Designing a nanobody against a bacterial toxin

The surface this nanobody covers on its target, a bacterial toxin or one domain of it, is made of several strands bordered by loops and helices, and it mixes hydrophobic and charged side chains. The structures and binding effects described here all come from prediction, and none has been measured.

Target sequence: MDYYKWNKEKNERLKTERGISFEQLTMHVERGDLLDIVTHSNQSKYPNQQVLVVEINNYVYLVPFIENENGKFLKTIIPSRKATRNYLGGKNGKNDTR

Starting nanobody: EVQLVESGGGLVQTGGSLRLSCTASGSDFSIYAMGWYRQVPGTQYELVAGITASGRTRYEDSVKGRFTISRDNAKNTLYLQMNSLKPEDTGMYYCAGINPRLLRKSWGQGTQVTVSS

Predicted complex (target, then binder):
Amino acid sequence: MDYYKWNKEKNERLKTERGISFEQLTMHVERGDLLDIVTHSNQSKYPNQQVLVVEINNYVYLVPFIENENGKFLKTIIPSRKATRNYLGGKNGKNDTR
Amino acid sequence: EVQLVESGGGLVQTGGSLRLSCTASGSDFSIYAMGWYRQVPGTQYELVAGITASGRTRYEDSVKGRFTISRDNAKNTLYLQMNSLKPEDTGMYYCAGINPRLLRKSWGQGTQVTVSS
Repeated sequence: MDYYKWNKEKNERLKTERGISFEQLTMHVERGDLLDIVTHSNQSKYPNQQVLVVEINNYVYLVPFIENENGKFLKTIIPSRKATRNYLGGKNGKNDTR
Repeated sequence: EVQLVESGGGLVQTGGSLRLSCTASGSDFSIYAMGWYRQVPGTQYELVAGITASGRTRYEDSVKGRFTISRDNAKNTLYLQMNSLKPEDTGMYYCAGINPRLLRKSWGQGTQVTVSS
């Protein structure tokens, strides 16, 4: 993980408030749970930002990040019901109505 | 850096079938998350189907039940089986791959699919 960086205080808040950390997130990326990389939807406010789309325990998380000469700076981890439905809907069984 | 080459496009009548292939070289295909995207001229790319390195698949709603994505890591090849084709499926189809270590998305050159009525 020599290229991943993040704010340590933000990481502690993620652990406390959401039960997830950047370490856990990056472990899943290395395990093959990176589903997509997309451009940030708001390019006027967040130019040059990309978003990792990562599966953890059958749920999808969005991770905005920027890339610079020092590596990839992960800004936060956002659980997303919409992305979970869009990326994993068919995986969870015979119906996507629940 | 992976290089991706698509093939298998062509002209087919409504209700017909095509199988697209995408061959990867220059990198370890087995670690990549892969996908098929399509573009109708004058529009944005849309994801048609995706498959992770672990083999999990997803499909756009309009192709569910008609299209099947698969991969053969021994042959470094991604496939899209397209059945029950409709004129609305006409477009340029692109293979894309995501390197999970570099966090970089690579694209093929595209293959044209044309579905006549």

Residues are numbered sequentially along each chain, without an antibody numbering scheme. Every edit is in the binder, in one of its binding loops (CDR1, CDR2 and CDR3). Each trial is made from the best design so far and compared with it, beginning with the starting nanobody.

Q: In CDR2, R56 forms a salt bridge with target E55 and lies near the like-charged K91. In CDR3, L103 packs against target Y4, L52 and K72. Would R56→G with L103→H be expected to mature affinity?

A: No, predicted affinity erodes sharply, and the model cannot place the binder reliably. Glycine gives up the salt bridge, while histidine puts a polar ring into largely hydrophobic surroundings. This trial cannot separate their effects, and neither edit is kept.

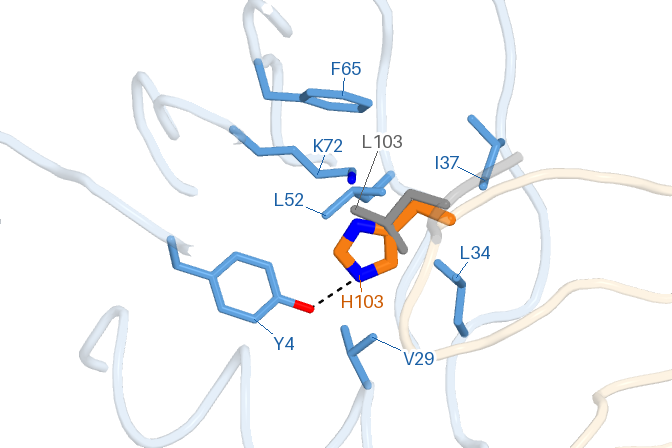
L103→H beside target Y4, L52 and K72, with the old side chain in gray, the new one in orange and target residues in blue. Dashes in these pictures mark polar contacts in a single prediction; the text counts only contacts that most of the models share.

Q: In CDR3, I98 rests on target L34, D36 and I37, and the backbone of L102 hydrogen-bonds to target K72. Claim: I98→V with L102→F gives a better predicted binder. Agree or disagree?

A: Disagree; it is predicted to be about equal and is set aside. V98 keeps the same partners, while F102 only grazes K72, without the hydrogen bond. The extra methyl group of isoleucine appears dispensable.

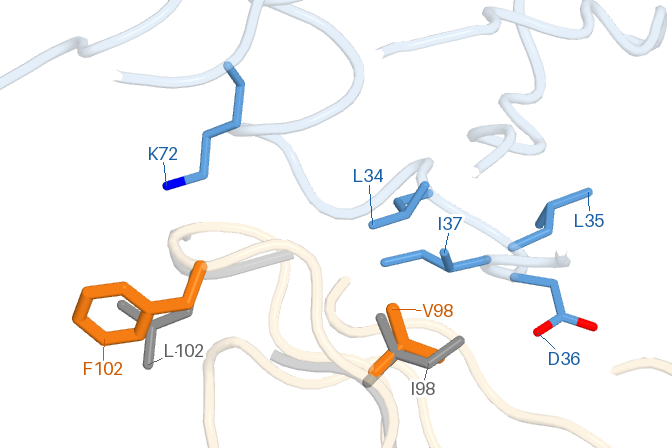
I98→V and L102→F with target L34, D36, I37 and K72.

Q: R56 pairs with target E55, and P100 in CDR3 lightly brushes target Y4, V29 and L34. What do R56→E and P100→W do to complex formation?

A: They are predicted to leave it essentially unaffected, so neither is kept. E56 puts a negative charge near E55, and W100 packs against target V29 and E30. New packing may offset the repulsion, or the salt bridge may simply be worth little.

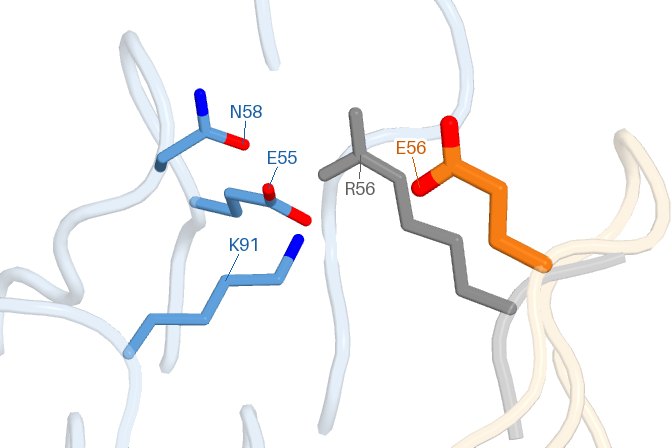
R56→E near target E55, N58 and K91.

Q: I31 in CDR1 has no lasting contact with the target, and A53 in CDR2 just reaches target G32. Is I31→R with A53→S an upgrade?

A: No, the prediction is more of a sidegrade, and the pair is dropped. R31 finds no stable partner in this pose, and S53 meets G32 as lightly as alanine does. The added polar groups seem to go unused.

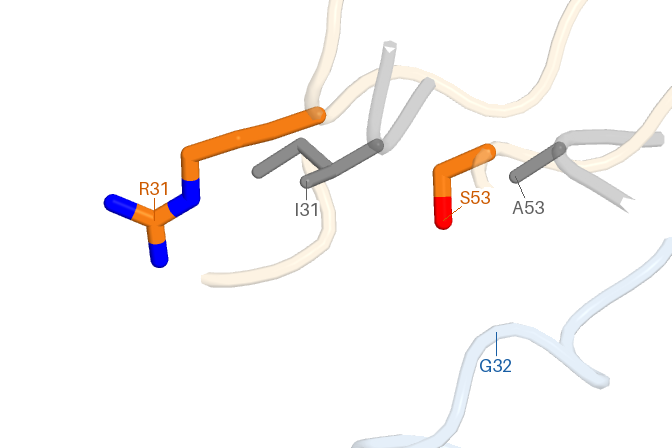
A53→S and I31→R, with target G32.

Q: D28 in CDR1 makes no consistent contact with the target. Does the binder bind better with D28→I?

A: No, predicted binding is about the same, and D28 stays. Isoleucine also remains out of contact, which probably explains why swapping a charge for a hydrophobic group matters so little.

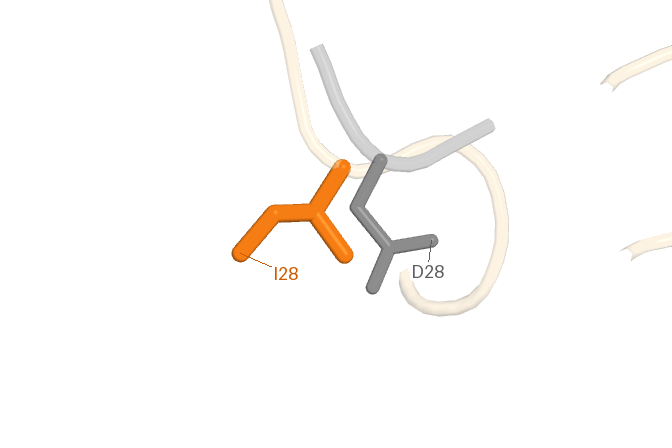
D28→I, with no target residue close enough to draw.

Q: A53 and S54 in CDR2 both skim target G32. Would A53→D with S54→I count as affinity maturation?

A: No, predicted affinity stays flat, and neither edit is kept. D53 still skims G32, and I54 has no regular partner. Elsewhere, binder D61 gains a hydrogen bond to the backbone of target G90, with no evident net benefit.

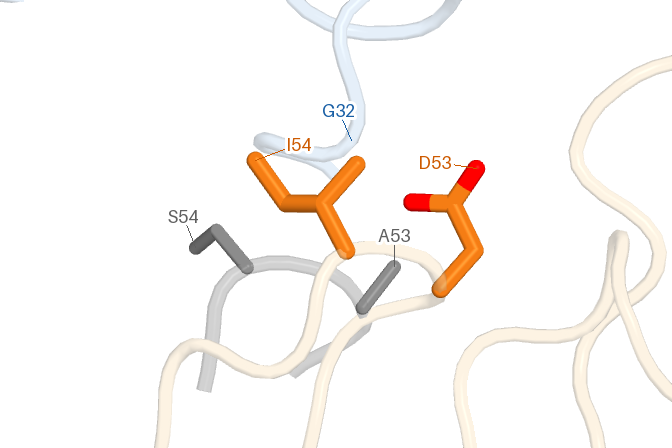
A53→D and S54→I beside target G32.

Q: S54 lightly touches target G32, and R104 in CDR3 grazes target I37 and E67. Claim: the variant with S54→N and R104→D outdoes the best design so far. Agree or disagree?

A: Disagree; predicted binding is about equal, so the pair is discarded. N54 brushes target R31, D104 brushes I37, and binder R58 gains a hydrogen bond to the backbone of target L35. Both edited residues have only marginal contacts, which may be why even a charge reversal is tolerated.

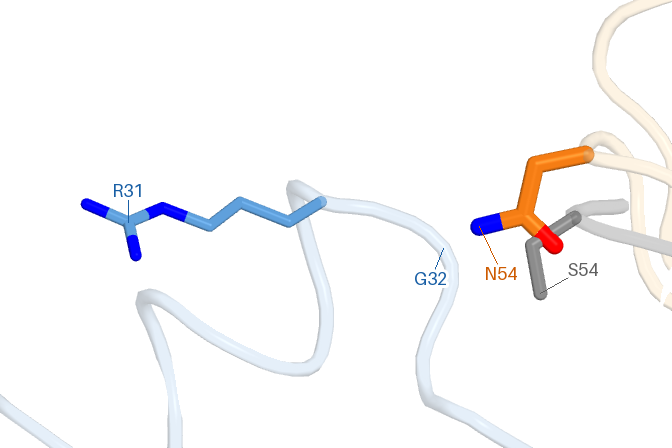
S54→N near target R31 and G32.

Q: A53 sits at the edge of target G32, and R56 makes its salt bridge with target E55. Predict the effect of A53→F and R56→Y on complex formation.

A: Complex formation is predicted to be disfavoured, and the edits are dropped. F53 packs against target R31 and G32, while Y56 loses E55 and only grazes K91. Losing the salt bridge is an incomplete explanation, since the variant with E56 holds level. One or both rings may fit poorly.

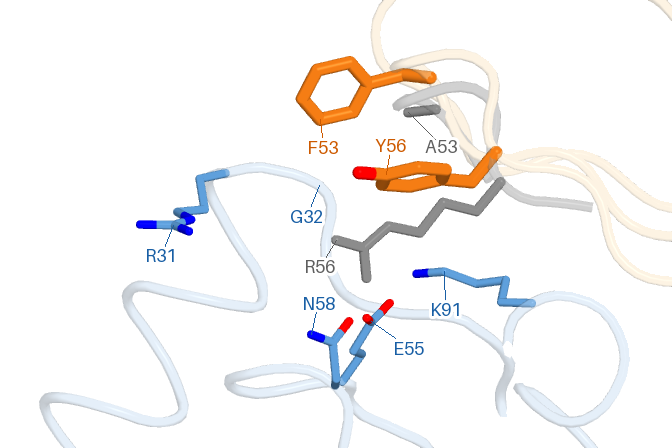
R56→Y and A53→F with target R31, G32, E55 and K91.

Q: R56 pairs with target E55, while R104 has only glancing contact with target I37 and E67. Is R56→K with R104→Q an upgrade?

A: No, it is a predicted sidegrade and is not carried forward. K56 preserves the salt bridge, and Q104 still brushes I37. Lysine apparently stands in for arginine by supplying the same charge on a flexible chain.

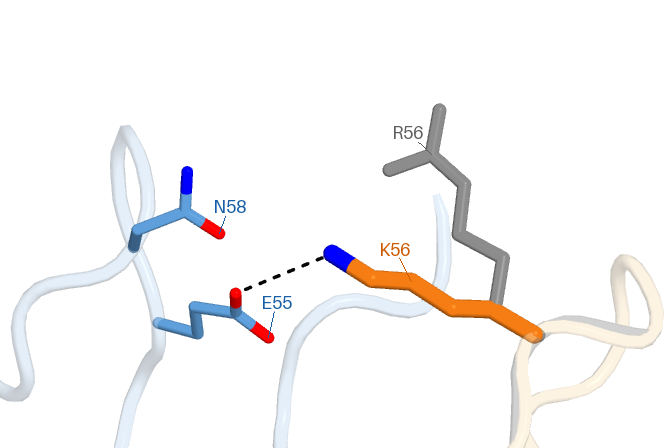
R56→K with target E55 and N58, the old binder laid onto the new pose.

Q: A33 in CDR1 lightly contacts target L34 and L35, and L103 lies against target Y4, L52 and K72. Does the binder bind better with A33→G and L103→H?

A: No, predicted binding is far worse, with no dependable bound structure, and both edits are discarded. Both variants with H103 fall steeply, suggesting that its rigid, polar ring suits this site poorly. It is never tried alone, however, and glycine could also loosen CDR1.

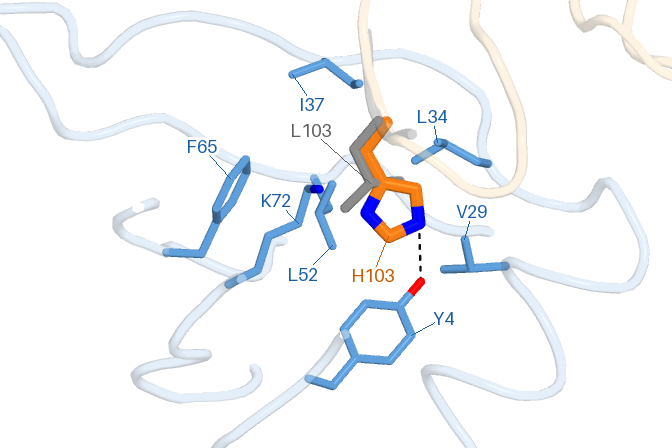
L103→H among target Y4, L52, F65 and K72.

Q: R56 is salt-bridged to target E55, and R104 skims target I37 and E67. Would R56→Y with R104→D be an affinity-maturing change?

A: No, predicted affinity erodes, so the pair is dropped. The binder's placement is too uncertain for contacts to be read. Suspicion falls on Y56, since both variants carrying it lose ground, whereas D104 is tolerated alongside N54.

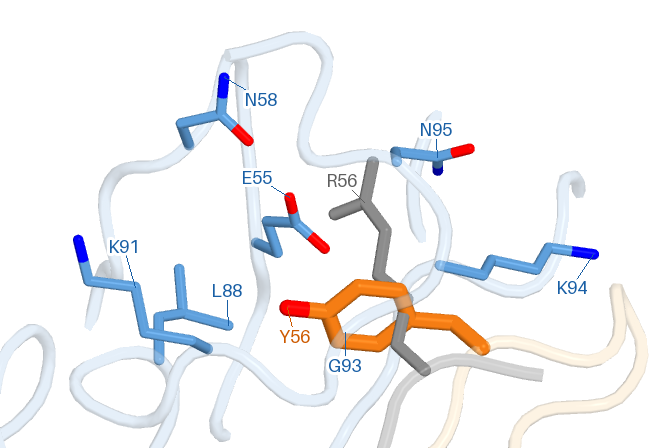
R56→Y near target E55, N58, L88 and K91.

Q: T52 in CDR2 just reaches target G32 and L35, and I98 packs against target L34, D36 and I37. Claim: T52→P with I98→A makes a better binder. Agree or disagree?

A: Agree, it is predicted to bind better and becomes the best design so far. P52 packs against target L35, as binder A33 now does too. A98 keeps D36 and I37 but lets go of L34. Proline offers a nonpolar ring and may stiffen CDR2, while alanine may let the strand sit closer. Neither edit can be credited alone.

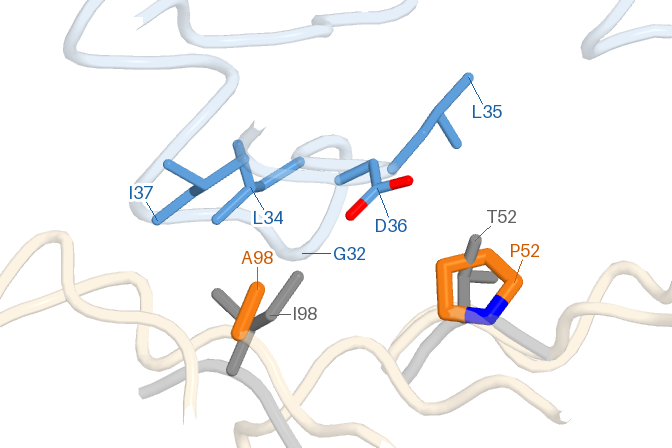
I98→A and T52→P along target G32, L34, L35, D36 and I37.

Q: In the design carrying P52 and A98, R56 pairs with target E55 and hydrogen-bonds to target N58, while L103 packs against target Y4, L52, F65 and K72. How do R56→G and L103→T affect complex formation?

A: Complex formation is predicted to be favoured, and both edits are carried forward. The binder shifts its position. G56 has no persistent contact, while T103 packs against target Q50, F65 and E67 and hydrogen-bonds to E67, including through backbone. Binder A53 and S54 settle onto target G32, with S54 hydrogen-bonding to its backbone.

Threonine's small size and hydroxyl group plausibly suit E67, and removing arginine may free CDR2 to move. The contributions cannot be separated, but the salt bridge from position 56 is dispensable in this design.

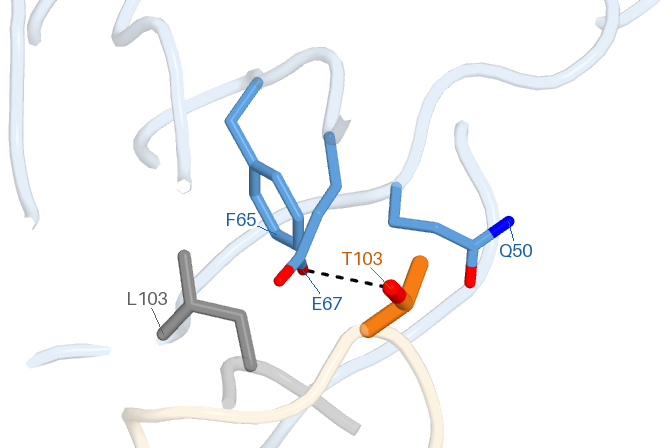
L103→T with target Q50, F65 and E67, the old binder laid onto the new pose.

Q: In the design that now includes G56 and T103, I31 has no regular partner on the target. Is I31→R an upgrade?

A: Yes, it is a predicted upgrade and joins the best design so far. Binder R31 forms a salt bridge with target E30, and so does binder R101, although T103 loses its packing against F65. This lone edit earns the credit, probably through charge complementarity. Its earlier lack of effect alongside S53 suggests that the intervening edits bring E30 within reach.

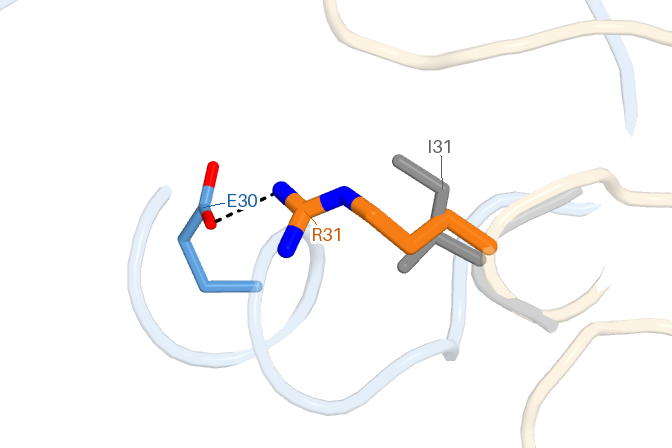
I31→R beside target E30.

Q: L102 hydrogen-bonds to target K72 through its backbone. Does the binder bind better with L102→W?

A: No, predicted binding is worse, and leucine stays. W102 keeps the bond to K72. Binder R31 gains a hydrogen bond to the backbone of target E30, binder K64 meets target G90, and T103 regains F65. However, P100 and R101 lose their backbone hydrogen bonds to target Y4 and Y3, and R101 loses its salt bridge with E30. The large indole may displace this part of CDR3, a cost not apparent with the smaller F102 in the earlier design.

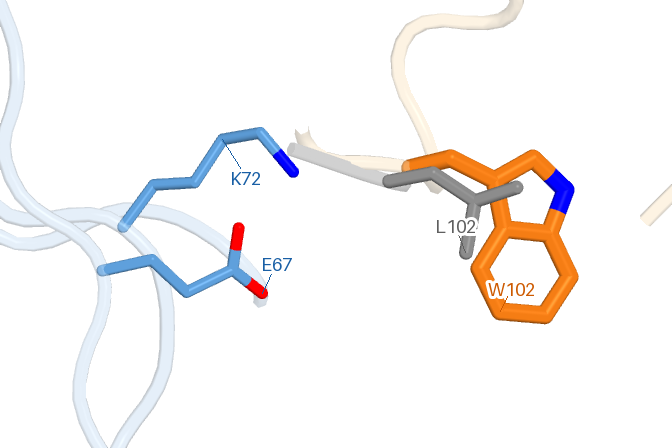
L102→W near target E67 and K72.

Q: A98 rests against target D36 and I37. Would A98→Y be expected to mature affinity?

A: No, predicted affinity drops steeply, and the edit is discarded. No trustworthy bound arrangement emerges. Alanine, valine and isoleucine are all accommodated here in their respective designs, so tyrosine is probably too large for the space against the strand.

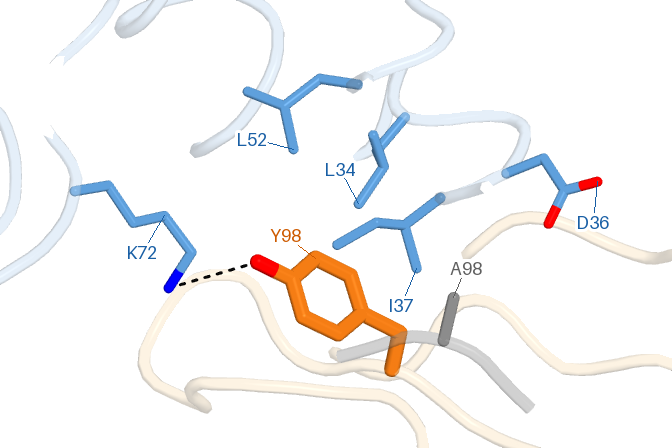
A98→Y among target L34, D36, I37, L52 and K72.

The best design overall carries I31→R, T52→P, R56→G, I98→A and L103→T. It is predicted to bind far better than the starting nanobody, and its interface is modelled with confidence.

Final sequence: EVQLVESGGGLVQTGGSLRLSCTASGSDFSRYAMGWYRQVPGTQYELVAGIPASGGTRYEDSVKGRFTISRDNAKNTLYLQMNSLKPEDTGMYYCAGANPRLTRKSWGQGTQVTVSS

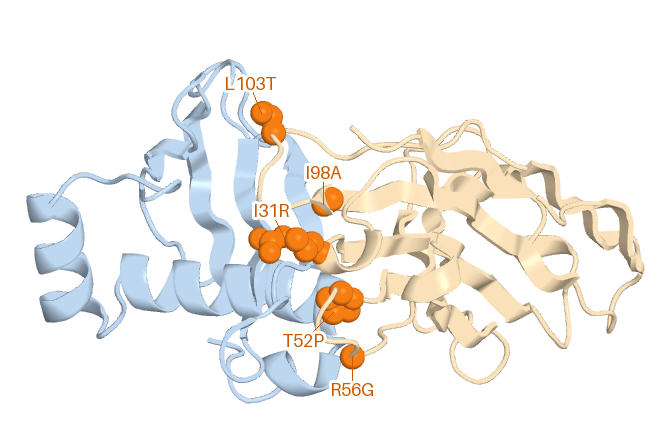
The whole final complex, with the target in pale blue, the binder in pale orange and side chains that differ from the start as orange spheres.

For this target, the predictions favor compact, nonpolar side chains along the strand from L35 to I37: binder A33 and P52 against L35, and A98 against D36 and I37. They favor positive charges at the acidic residues, with binder R31 and R101 at target E30, K105 at D36 and R58 at E55. A small hydroxyl-bearing residue at binder position 103 suits target E67, in a design that also has glycine at 56.

Backbone hydrogen bonds hold the modelled loops in place, linking binder A53 and S54 to target G32, and binder P100 to L102 to target Y3, Y4 and K72. The framework adds Y37 at target D36 and L47 against target Y87. The predictions argue against tyrosine at binder position 98 and tryptophan at 102 and, less certainly because they are only tried in pairs, histidine at 103 and tyrosine at 56.